The target is ADP-ribose 1''-phosphate phosphatase from Eurotiales, or possibly one domain of it.

Target sequence: MDLPSVQSKITEIEGDLFHAPDGAALIHACNCQGSWGKGIAKAFKDKYPAAFAIYRSHCQNLLSSPRYRFEPAVQSEESHARSSRGVQLPEGTALIIPPQKRDSEANGKKHWIICLFTSRGFGRAVSPPDVIVRNTELAVADMTRQLAELQAGQSSEEESVEELWSCRFNAGLFGVPWERSRTVLEDAGLEVTVVRPHGG

Starting nanobody, numbered sequentially along the chain: QVQLVESGGGLVQPGGSLRLSCAASGFTISDYWMYWVRQAPGKGPEWLSHMYGSGSNIKYTDSVKGRFTISRDNAKNTLYLQMNSLKPDDTAVYYCVAVRFGRRLKMYWGQGTQVTVSS

This is the structural model for those sequences.
Amino acid sequence: MDLPSVQSKITEIEGDLFHAPDGAALIHACNCQGSWGKGIAKAFKDKYPAAFAIYRSHCQNLLSSPRYRFEPAVQSEESHARSSRGVQLPEGTALIIPPQKRDSEANGKKHWIICLFTSRGFGRAVSPPDVIVRNTELAVADMTRQLAELQAGQSSEEESVEELWSCRFNAGLFGVPWERSRTVLEDAGLEVTVVRPHGG
Amino acid sequence: QVQLVESGGGLVQPGGSLRLSCAASGFTISDYWMYWVRQAPGKGPEWLSHMYGSGSNIKYTDSVKGRFTISRDNAKNTLYLQMNSLKPDDTAVYYCVAVRFGRRLKMYWGQGTQVTVSS
């Protein structure tokens, strides 16, 4: 009876993430610079241009008026000098974007978009793997708090997150082996449908 | 049946301490994301602190960091909030909230316990 009482359930399938059921929240990893230019981020921008505008505005606001969090030192195998200013937002946080009317009408489904800010930059400025994994832990915890707050404050069924779906975030252009990010989801006790594209 | 029962609230002078308890039944608290949430009169809810898993997922909002401590006793299936250096602004109803992030999010609230900080 007791075993297993609660297990995270990560179901991995091959398919198209954007065919997720109505009301699903689609999780992906984002840079803090407001750019969805390549890889699956470009597909998100193409499918959800209104959600992209919100993500970009969020990043631009924090770049122009920086705000910071100070967190305990990251335990890492690599030792490097710490910034005396803490960590600039939105790094290590989550942004939950409700279904946008324009996007929902175009796609025929209401999808929430969840941005996990795991890397400060992109391309040559992608954060080191250990930093990305730590940011993933922090962003997932931030996401869970925000999901709980949303449910506590919501009265409309149309604004409820029905289930969590994701890509293999961090494993593409950010270069972190998927198992490290999967472990974060498992350790957080989440049930997530993870979609790998065909020919992946 | 899932149930959360808060206790330990009351009247205390500024600078005093209280320890809130949240006894859980119908589930194992270590399997859930556990939160303390307070609501002062005329204000929206403030999510103060959470705890999950082995205890590595503990976080506090800035307004209580350094003064409040979340903890749990798995054998008693009970969550605690130790509140030190209490201020009049801490006056609120304090709720214990349990959340499970399965296929669908499940959320359970206690009835709340009143904390009043006044001279």
């Amino acid at each position: 009876m007791d075993l297993p009482s609660v297990q995270s359930k990560i179901t991995e399938i091959e398919g198209d993430l954007f065919h997720a059921p109505d009301g699903a929240a689609l999780i992906h990893a984002c840079n803090c610079q407001g750019s969805w230019g390549k890889g699956i981020a470009k597909a998100f921008k193409d499918k959800y241009p209104a959600a992209f505008a919100i993500y970009r505005s969020h990043c631009q606001n924090l770049l122009s008026s920086p705000r910071y969090r100070f967190e305990p030192a990251v335990q890492s195998e690599e030792s490097h000098a710490r910034s005396s200013r803490g960590v600039q937002l939105p790094e290590g946080t989550a942004l939950i974007i409700p279904p946008q009317k324009r996007d929902s009408e175009a796609n025929g489904k209401k999808h929430w978009i969840i941005c996990l800010f795991t890397s400060r930059g992109f391309g040559r400025a992608v954060s080191p793997p250990d930093v990305i994994v730590r940011n993933t832990e922090l962003a997932v915890a931030d996401m869970t708090r925000q999901l709980a707050e949303l449910q506590a404050g919501q009265s409309s069924e149309e604004e409820s997150v029905e289930e969590l779906w994701s890509c293999r975030f961090n494993a593409g252009l950010f270069g972190v082996p998927w198992e490290r990010s999967r472990t974060v989801l498992e350790d957080a006790g989440l049930e997530v449908t993870v979609v790998r594209p065909h020919g992946g | 049946q899932v149930q959360l029962v808060e206790s330990g609230g009351g009247l205390v002078q500024p600078g005093g301490s209280l320890r809130l308890s949240c006894a859980a039944s119908g589930f194992t608290i270590s399997d859930y994301w556990m939160y303390w949430v307070r609501q002062a009169p005329g204000k929206g809810p403030e999510w103060l602190s959470h705890m999950y898993g082995s205890g590595s997922n503990i976080k506090y909002t800035d307004s209580v960091k350094g003064r409040f401590t979340i903890s749990r006793d798995n054998a008693k299936n009970t969550l605690y909030l130790q509140m030190n250096s209490l201020k009049p602004d801490d006056t609120a109803v304090y709720y214990c909230v349990a959340v499970r992030f399965g296929r669908r999010l499940k959320m359970y609230w206690g009835q709340g316990t009143q904390v009043t900080v006044s001279s």

All structures and effects on binding described here come from computation, not from measurement.

The first trial applies D31F+G102N+R104Y to the starting binder. Its Asp31, in CDR1, grazes target Ser5 and Val6, while Gly102 and Arg104, in CDR3, brush target Glu191 and Glu162, respectively. When these changes are applied, contact with the target is predicted to weaken greatly. No reliable pose emerges, and the loss cannot be assigned to any one change. The starting design remains the parent sequence.

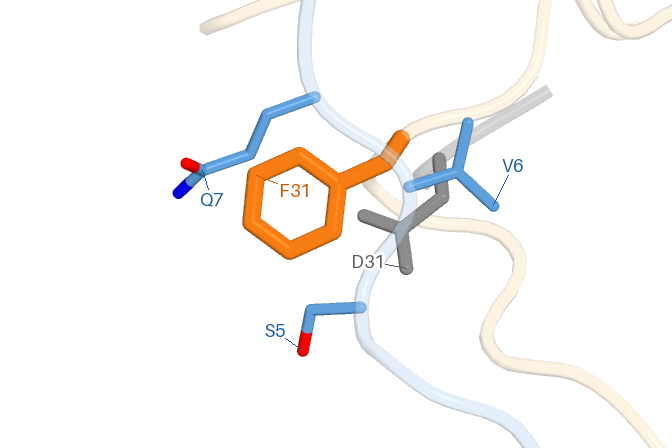
D31F beside target Ser5, Val6 and Gln7, with the old side chain gray, the new one orange and target residues blue. Each close-up shows one of several predicted models, with close polar atoms joined by dashes; the text follows the consensus of the predictions, so the two can differ.

Trial 2 makes Y52T in CDR2, where the tyrosine rests on target Ala188 and hydrogen-bonds to the backbone of Gly189. Were the binder to take on this change, the expected result would be a large loss of binding. The variant cannot be placed with confidence and is dropped. Threonine keeps a hydroxyl, but probably lacks the reach and packing surface of the ring.

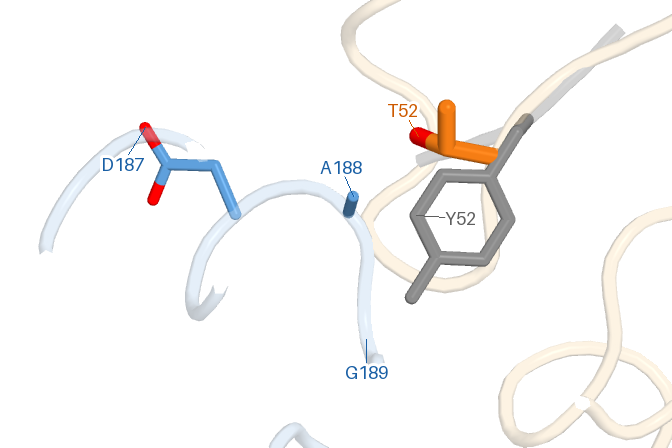
Y52T with target Asp187, Ala188 and Gly189.

Trial 3, D31S, changes only the CDR1 aspartate that skims target Ser5 and Val6. In the modelled complex the change is roughly affinity-neutral, and it is not kept. Serine makes the same faint contacts, suggesting that the negative charge contributes little.

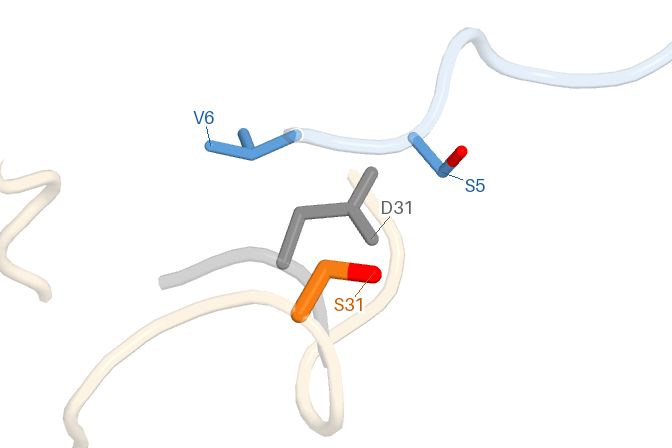
D31S with target Ser5 and Val6.

Trial 4, D31Y, puts an aromatic ring in place of that same lightly engaged aspartate. With it installed, the nanobody is predicted to be about an equivalent binder, so Asp31 stays. Tyr31 lies against target Ser5 and Val6, but binder Tyr35 loses its packing on target Ala148. The two effects may cancel, or this edge of the interface may simply matter little.

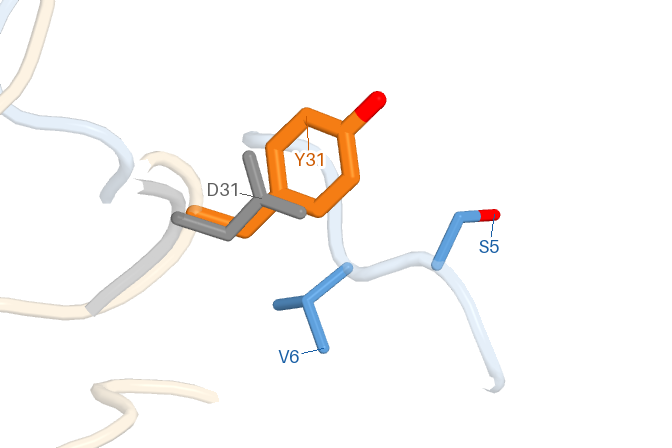
D31Y with target Ser5 and Val6.

Trial 5 makes L105I in CDR3, where the leucine packs against Leu147 and Gln151 of a target helix. When it is applied, the computed interaction strengthens, and L105I enters the parent sequence. Ile105 retains only the Gln151 contact, and binder Arg100 comes close to the like charge of target Lys9. Branching nearer the backbone may suit the loop, but the contacts do not explain the gain.

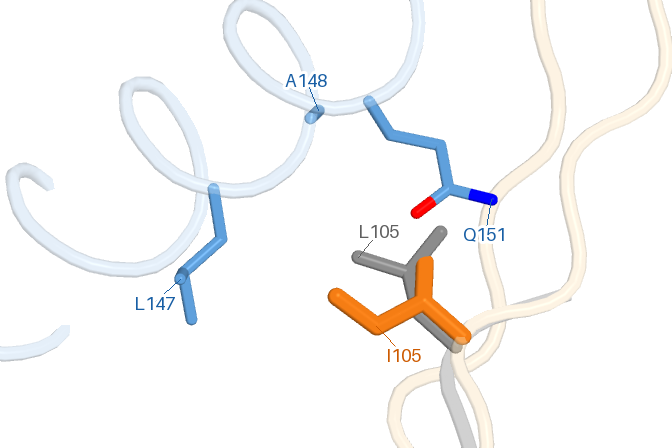
L105I with target Leu147, Ala148 and Gln151.

Trial 6, M107H, replaces a CDR3 methionine that lies across target Ala148, Gln151 and Ala152 on the same helix. Were the binder to adopt it, the predicted result would be a severe loss of binding, and Met107 is retained. Histidine reaches the same residues and adds a hydrogen bond to the Ala148 backbone. However, the binder shifts, parting its Tyr35 from target Arg145 and its Ile105 from target Gln151. A rigid, polar ring seems to fit this surface less easily than a flexible, nonpolar chain.

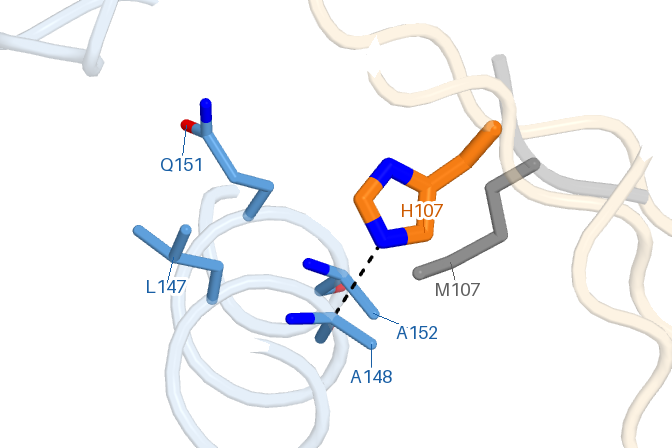
M107H with target Leu147, Ala148, Gln151 and Ala152.

Trial 7, G102L, gives a side chain to the CDR3 glycine that just reaches target Glu191. The change is computed to be affinity-enhancing and joins L105I in the parent sequence. Leu102 makes only glancing contact with target Gln7 and Glu191. Binder Arg100 is no longer close to target Lys9, although binder Trp109 loses its packing on target Ala152. Relief of charge repulsion or a less flexible loop could account for the benefit.

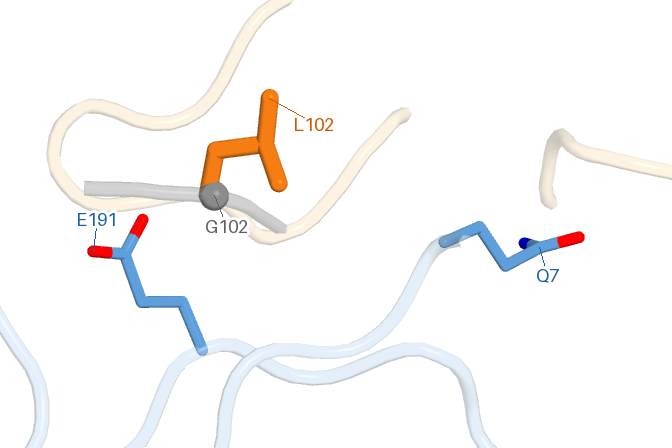
G102L with target Gln7 and Glu191.

Trial 8 combines Y35G+R100K+R103K. In CDR1, Tyr35 leans on target Arg145 and Ala148. In CDR3, Arg100 grazes target Gln7, while Arg103 packs and forms a salt bridge with target Glu163 and makes a backbone hydrogen bond to Glu191. With all three installed, the nanobody is expected to prove a superior binder, and the set is carried forward.

Gly35 has no lasting contact, Lys100 still grazes Gln7, and Lys103 gives up the salt bridge but keeps the hydrogen bond and packs against both glutamates. The binder also repositions. Its Trp33 leaves target Ala141 and Ala188, settles on Arg145 and Ala148, and hydrogen-bonds to Thr144. Removing the tyrosine plausibly frees this patch for the tryptophan, though no change is tested alone.

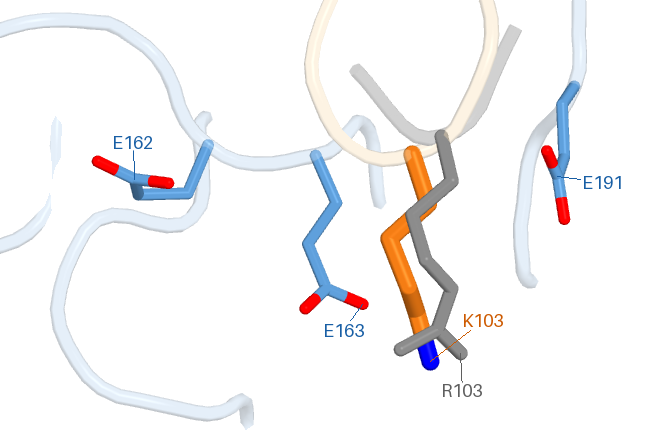
R103K with target Glu162, Glu163 and Glu191.

Trial 9 makes N57Y in CDR2, where the asparagine lightly touches target Glu137 and Ala141. When it is applied, modelled binding weakens sharply, and the parent sequence stands. Tyr57 packs against target Glu137 and Asp187, and binder Tyr52 gains contact with Gly189. Yet binder Trp33 loses its Thr144 hydrogen bond and Ala148 packing, and framework Trp47 comes away from target Ala152. The added bulk appears to cost more along the helix than it gains locally.

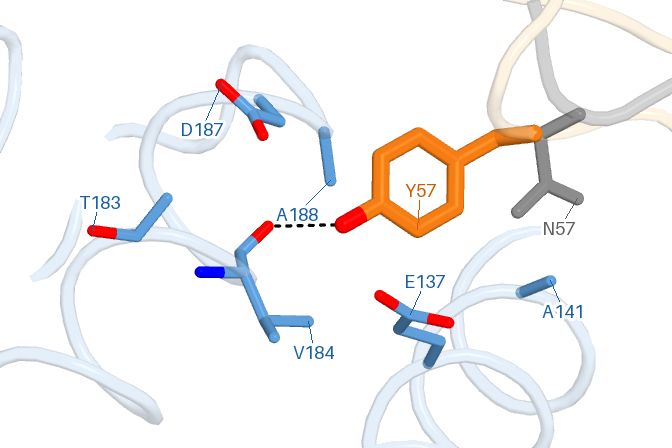
N57Y with target residues including Glu137, Ala141, Asp187 and Ala188.

Trial 10, R104S, shortens a CDR3 residue whose backbone hydrogen-bonds to that of target Glu162. Were the binder to take it on, predicted binding would hardly change, so Arg104 remains. Serine preserves the bond, as is reasonable for an interaction that uses no side-chain atoms.

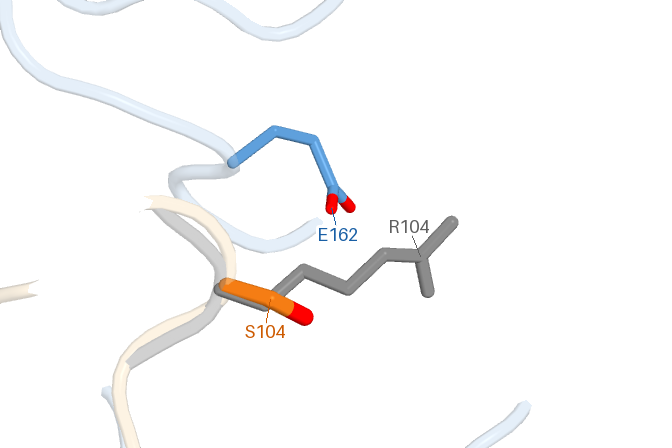
R104S with target Glu162.

Trial 11, N57L, returns to the CDR2 asparagine at the fringe of target Glu137 and Ala141. In the computed complex this change is strongly affinity-reducing, and it is discarded. Leucine packs against Ala141 and the pose moves, sending binder Trp33 back to target Ala141 and Ala188 at the expense of its Thr144 hydrogen bond and its packing on Arg145 and Ala148. Both larger, more hydrophobic replacements for Asn57 thus disturb Trp33, a likely common cause of their losses.

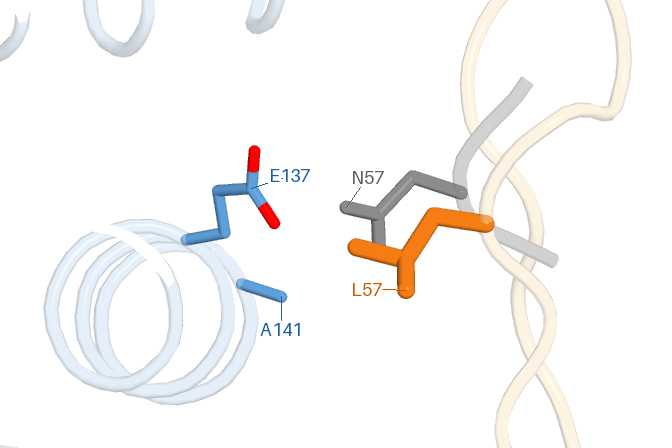
N57L with target Glu137 and Ala141.

Trial 12 makes Y52R. In the current parent sequence, Tyr52 hydrogen-bonds to the backbone of target Ala141 and nestles against Ala141, Asp187 and Ala188. With arginine installed, the nanobody is predicted to be a far inferior binder, and the change is set aside. No dependable pose is found. Arginine has ample length, so the site probably calls for a flat, uncharged ring as well as reach.

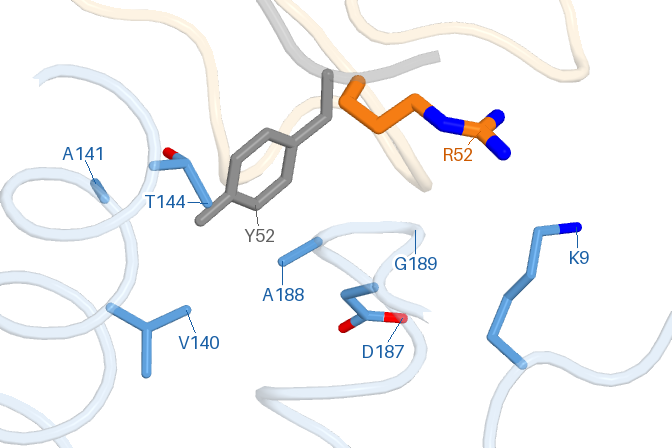
Y52R with target residues including Ala141, Thr144, Asp187 and Ala188.

Trial 13, K59L, removes the charge from a CDR2 residue in marginal contact with target Leu138 and Ala141. When it is applied, binding is expected to persist essentially unchanged, and Lys59 is kept. Leucine packs against Ala141, and binder Trp47 gains contact with target Arg145. The extra packing apparently adds little.

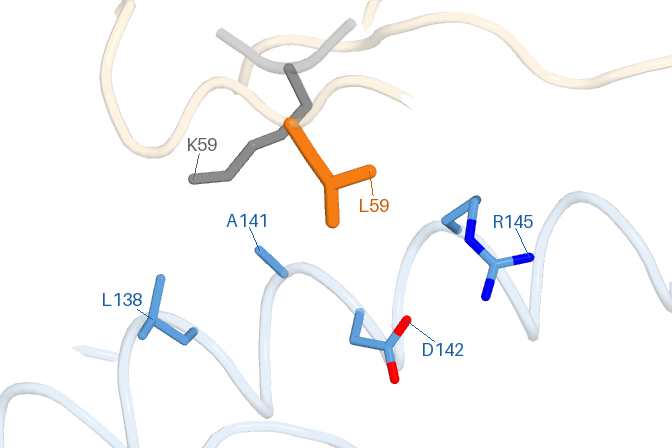
K59L with target Leu138, Ala141, Asp142 and Arg145.

Trial 14 applies K103R+I105L+K106L, restoring two starting residues in CDR3 and altering a third position. Lys103 lies against target Glu163 and Glu191 with a backbone hydrogen bond to the latter, Ile105 meets target Gln151, and Lys106 has no persistent partner on the target. Were the binder to take on this set, the computed result would be a large loss of binding, so it is not adopted. There is no trustworthy pose to interpret. Arg103 and Leu105 both occur in earlier modelled complexes, which casts suspicion on K106L or on the combination without separating them.

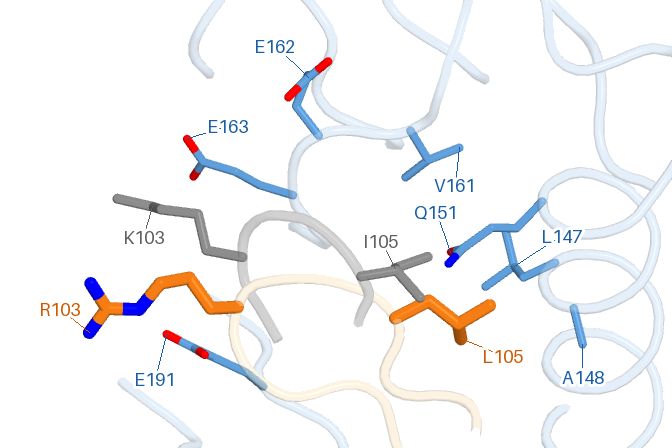
K103R+I105L with target residues including Leu147, Gln151, Glu163 and Glu191.

Trial 15, Y52V, puts a small branched residue in place of the tyrosine that spans target Ala141, Asp187 and Ala188. The change is predicted to be affinity-reducing, and Tyr52 stays. Valine keeps only the Ala188 contact. Elsewhere, binder Trp47 meets target Arg145, binder Asn57 hydrogen-bonds to the Asp187 backbone, and binder Lys100 hydrogen-bonds to Gln7. These gains seem insufficient to replace the tyrosine's broad packing and its bond to the Ala141 backbone.

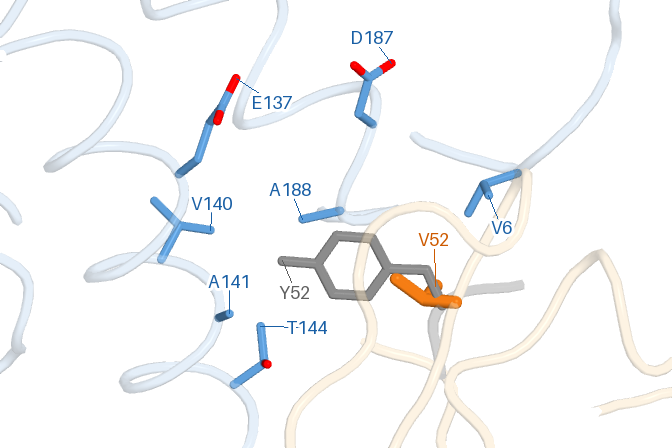
Y52V with target residues including Ala141, Asp187 and Ala188.

Trial 16 combines Y52G+F101L+R104L. Besides Tyr52, with its hold on target Ala141, Asp187 and Ala188, and Arg104, with its backbone bond to Glu162, it alters Phe101 of CDR3. That ring sits against target Thr144, Leu147 and Leu190, while its backbone pairs with that of Glu191. With these changes installed, the nanobody is expected to prove a much poorer binder, and the parent sequence is unchanged. No convincing pose forms. Given the other replacements of Tyr52, its removal could suffice, so the effect of F101L remains unknown.

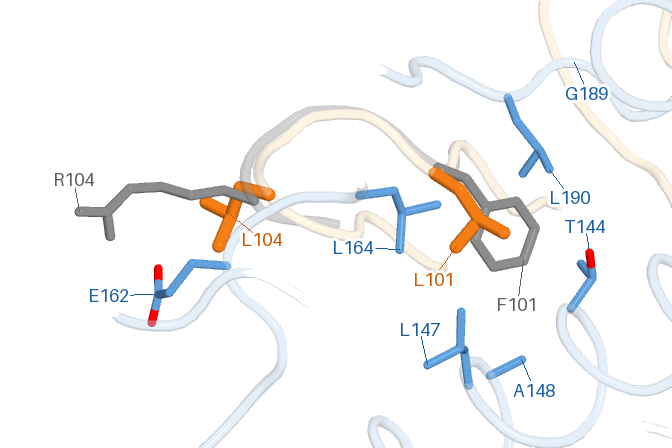
F101L+R104L with target residues including Thr144, Leu147, Glu162 and Leu190.

Trial 17, F101P, changes only that phenylalanine, with its packing on target Thr144, Leu147 and Leu190 and its backbone bond to Glu191. When it is applied, predicted binding weakens drastically, and the change is rejected. The binder has no well-defined placement. Proline lacks both the aromatic ring and a backbone NH, and it restricts the chain, so it may disrupt packing and backbone pairing together.

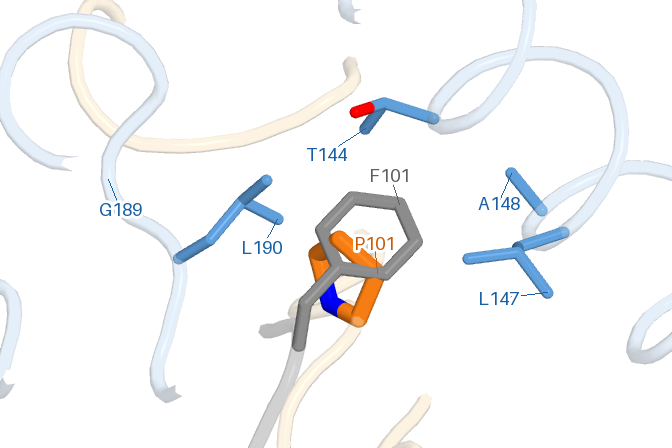
F101P with target residues including Thr144, Leu147 and Leu190.

The best design is the one reached in trial 8, carrying Y35G+R100K+G102L+R103K+L105I. It is predicted to bind far better than the starting nanobody, and its interface is modelled with confidence.

Final sequence: QVQLVESGGGLVQPGGSLRLSCAASGFTISDYWMGWVRQAPGKGPEWLSHMYGSGSNIKYTDSVKGRFTISRDNAKNTLYLQMNSLKPDDTAVYYCVAVKFLKRIKMYWGQGTQVTVSS

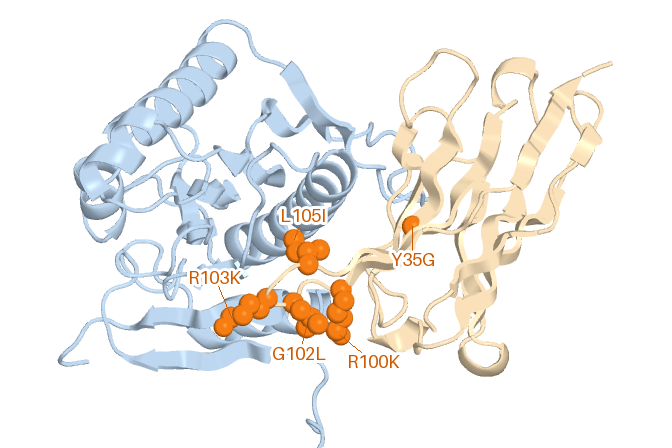
The whole final complex, with the target pale blue, the binder pale orange and side chains that differ from the start as orange spheres.

The predictions favor a binder that covers the target helix from Ala141 to Ala152 with aromatic and nonpolar side chains. Binder Trp33 lies over target Thr144, Arg145 and Ala148, while Trp47, Trp109 and a flexible Met107 cover the region around Ala148 and Ala152. Isoleucine is preferred to leucine at binder position 105, and leucine to glycine at 102, where it finally rests on target Lys9. Position 52 favors tyrosine, bridging target Ala141 to Asp187 and Ala188, over every replacement tried. CDR3 supplies the ring of Phe101, against target Thr144, Leu147 and Leu190, and backbone hydrogen bonds from positions 101, 103 and 104 to target Glu191 and Glu162. Binder Gly35, Lys100 and Lys103 are supported only as a set.

Binder positions 31, 59 and 104 tolerate the single changes tried but gain nothing from them. The predictions argue against replacing Tyr52, against proline at 101 or histidine at 107, and against bulky hydrophobic residues in place of Asn57. On this target, a new local contact is unlikely to help if it pulls other binder residues out of their places on the helix.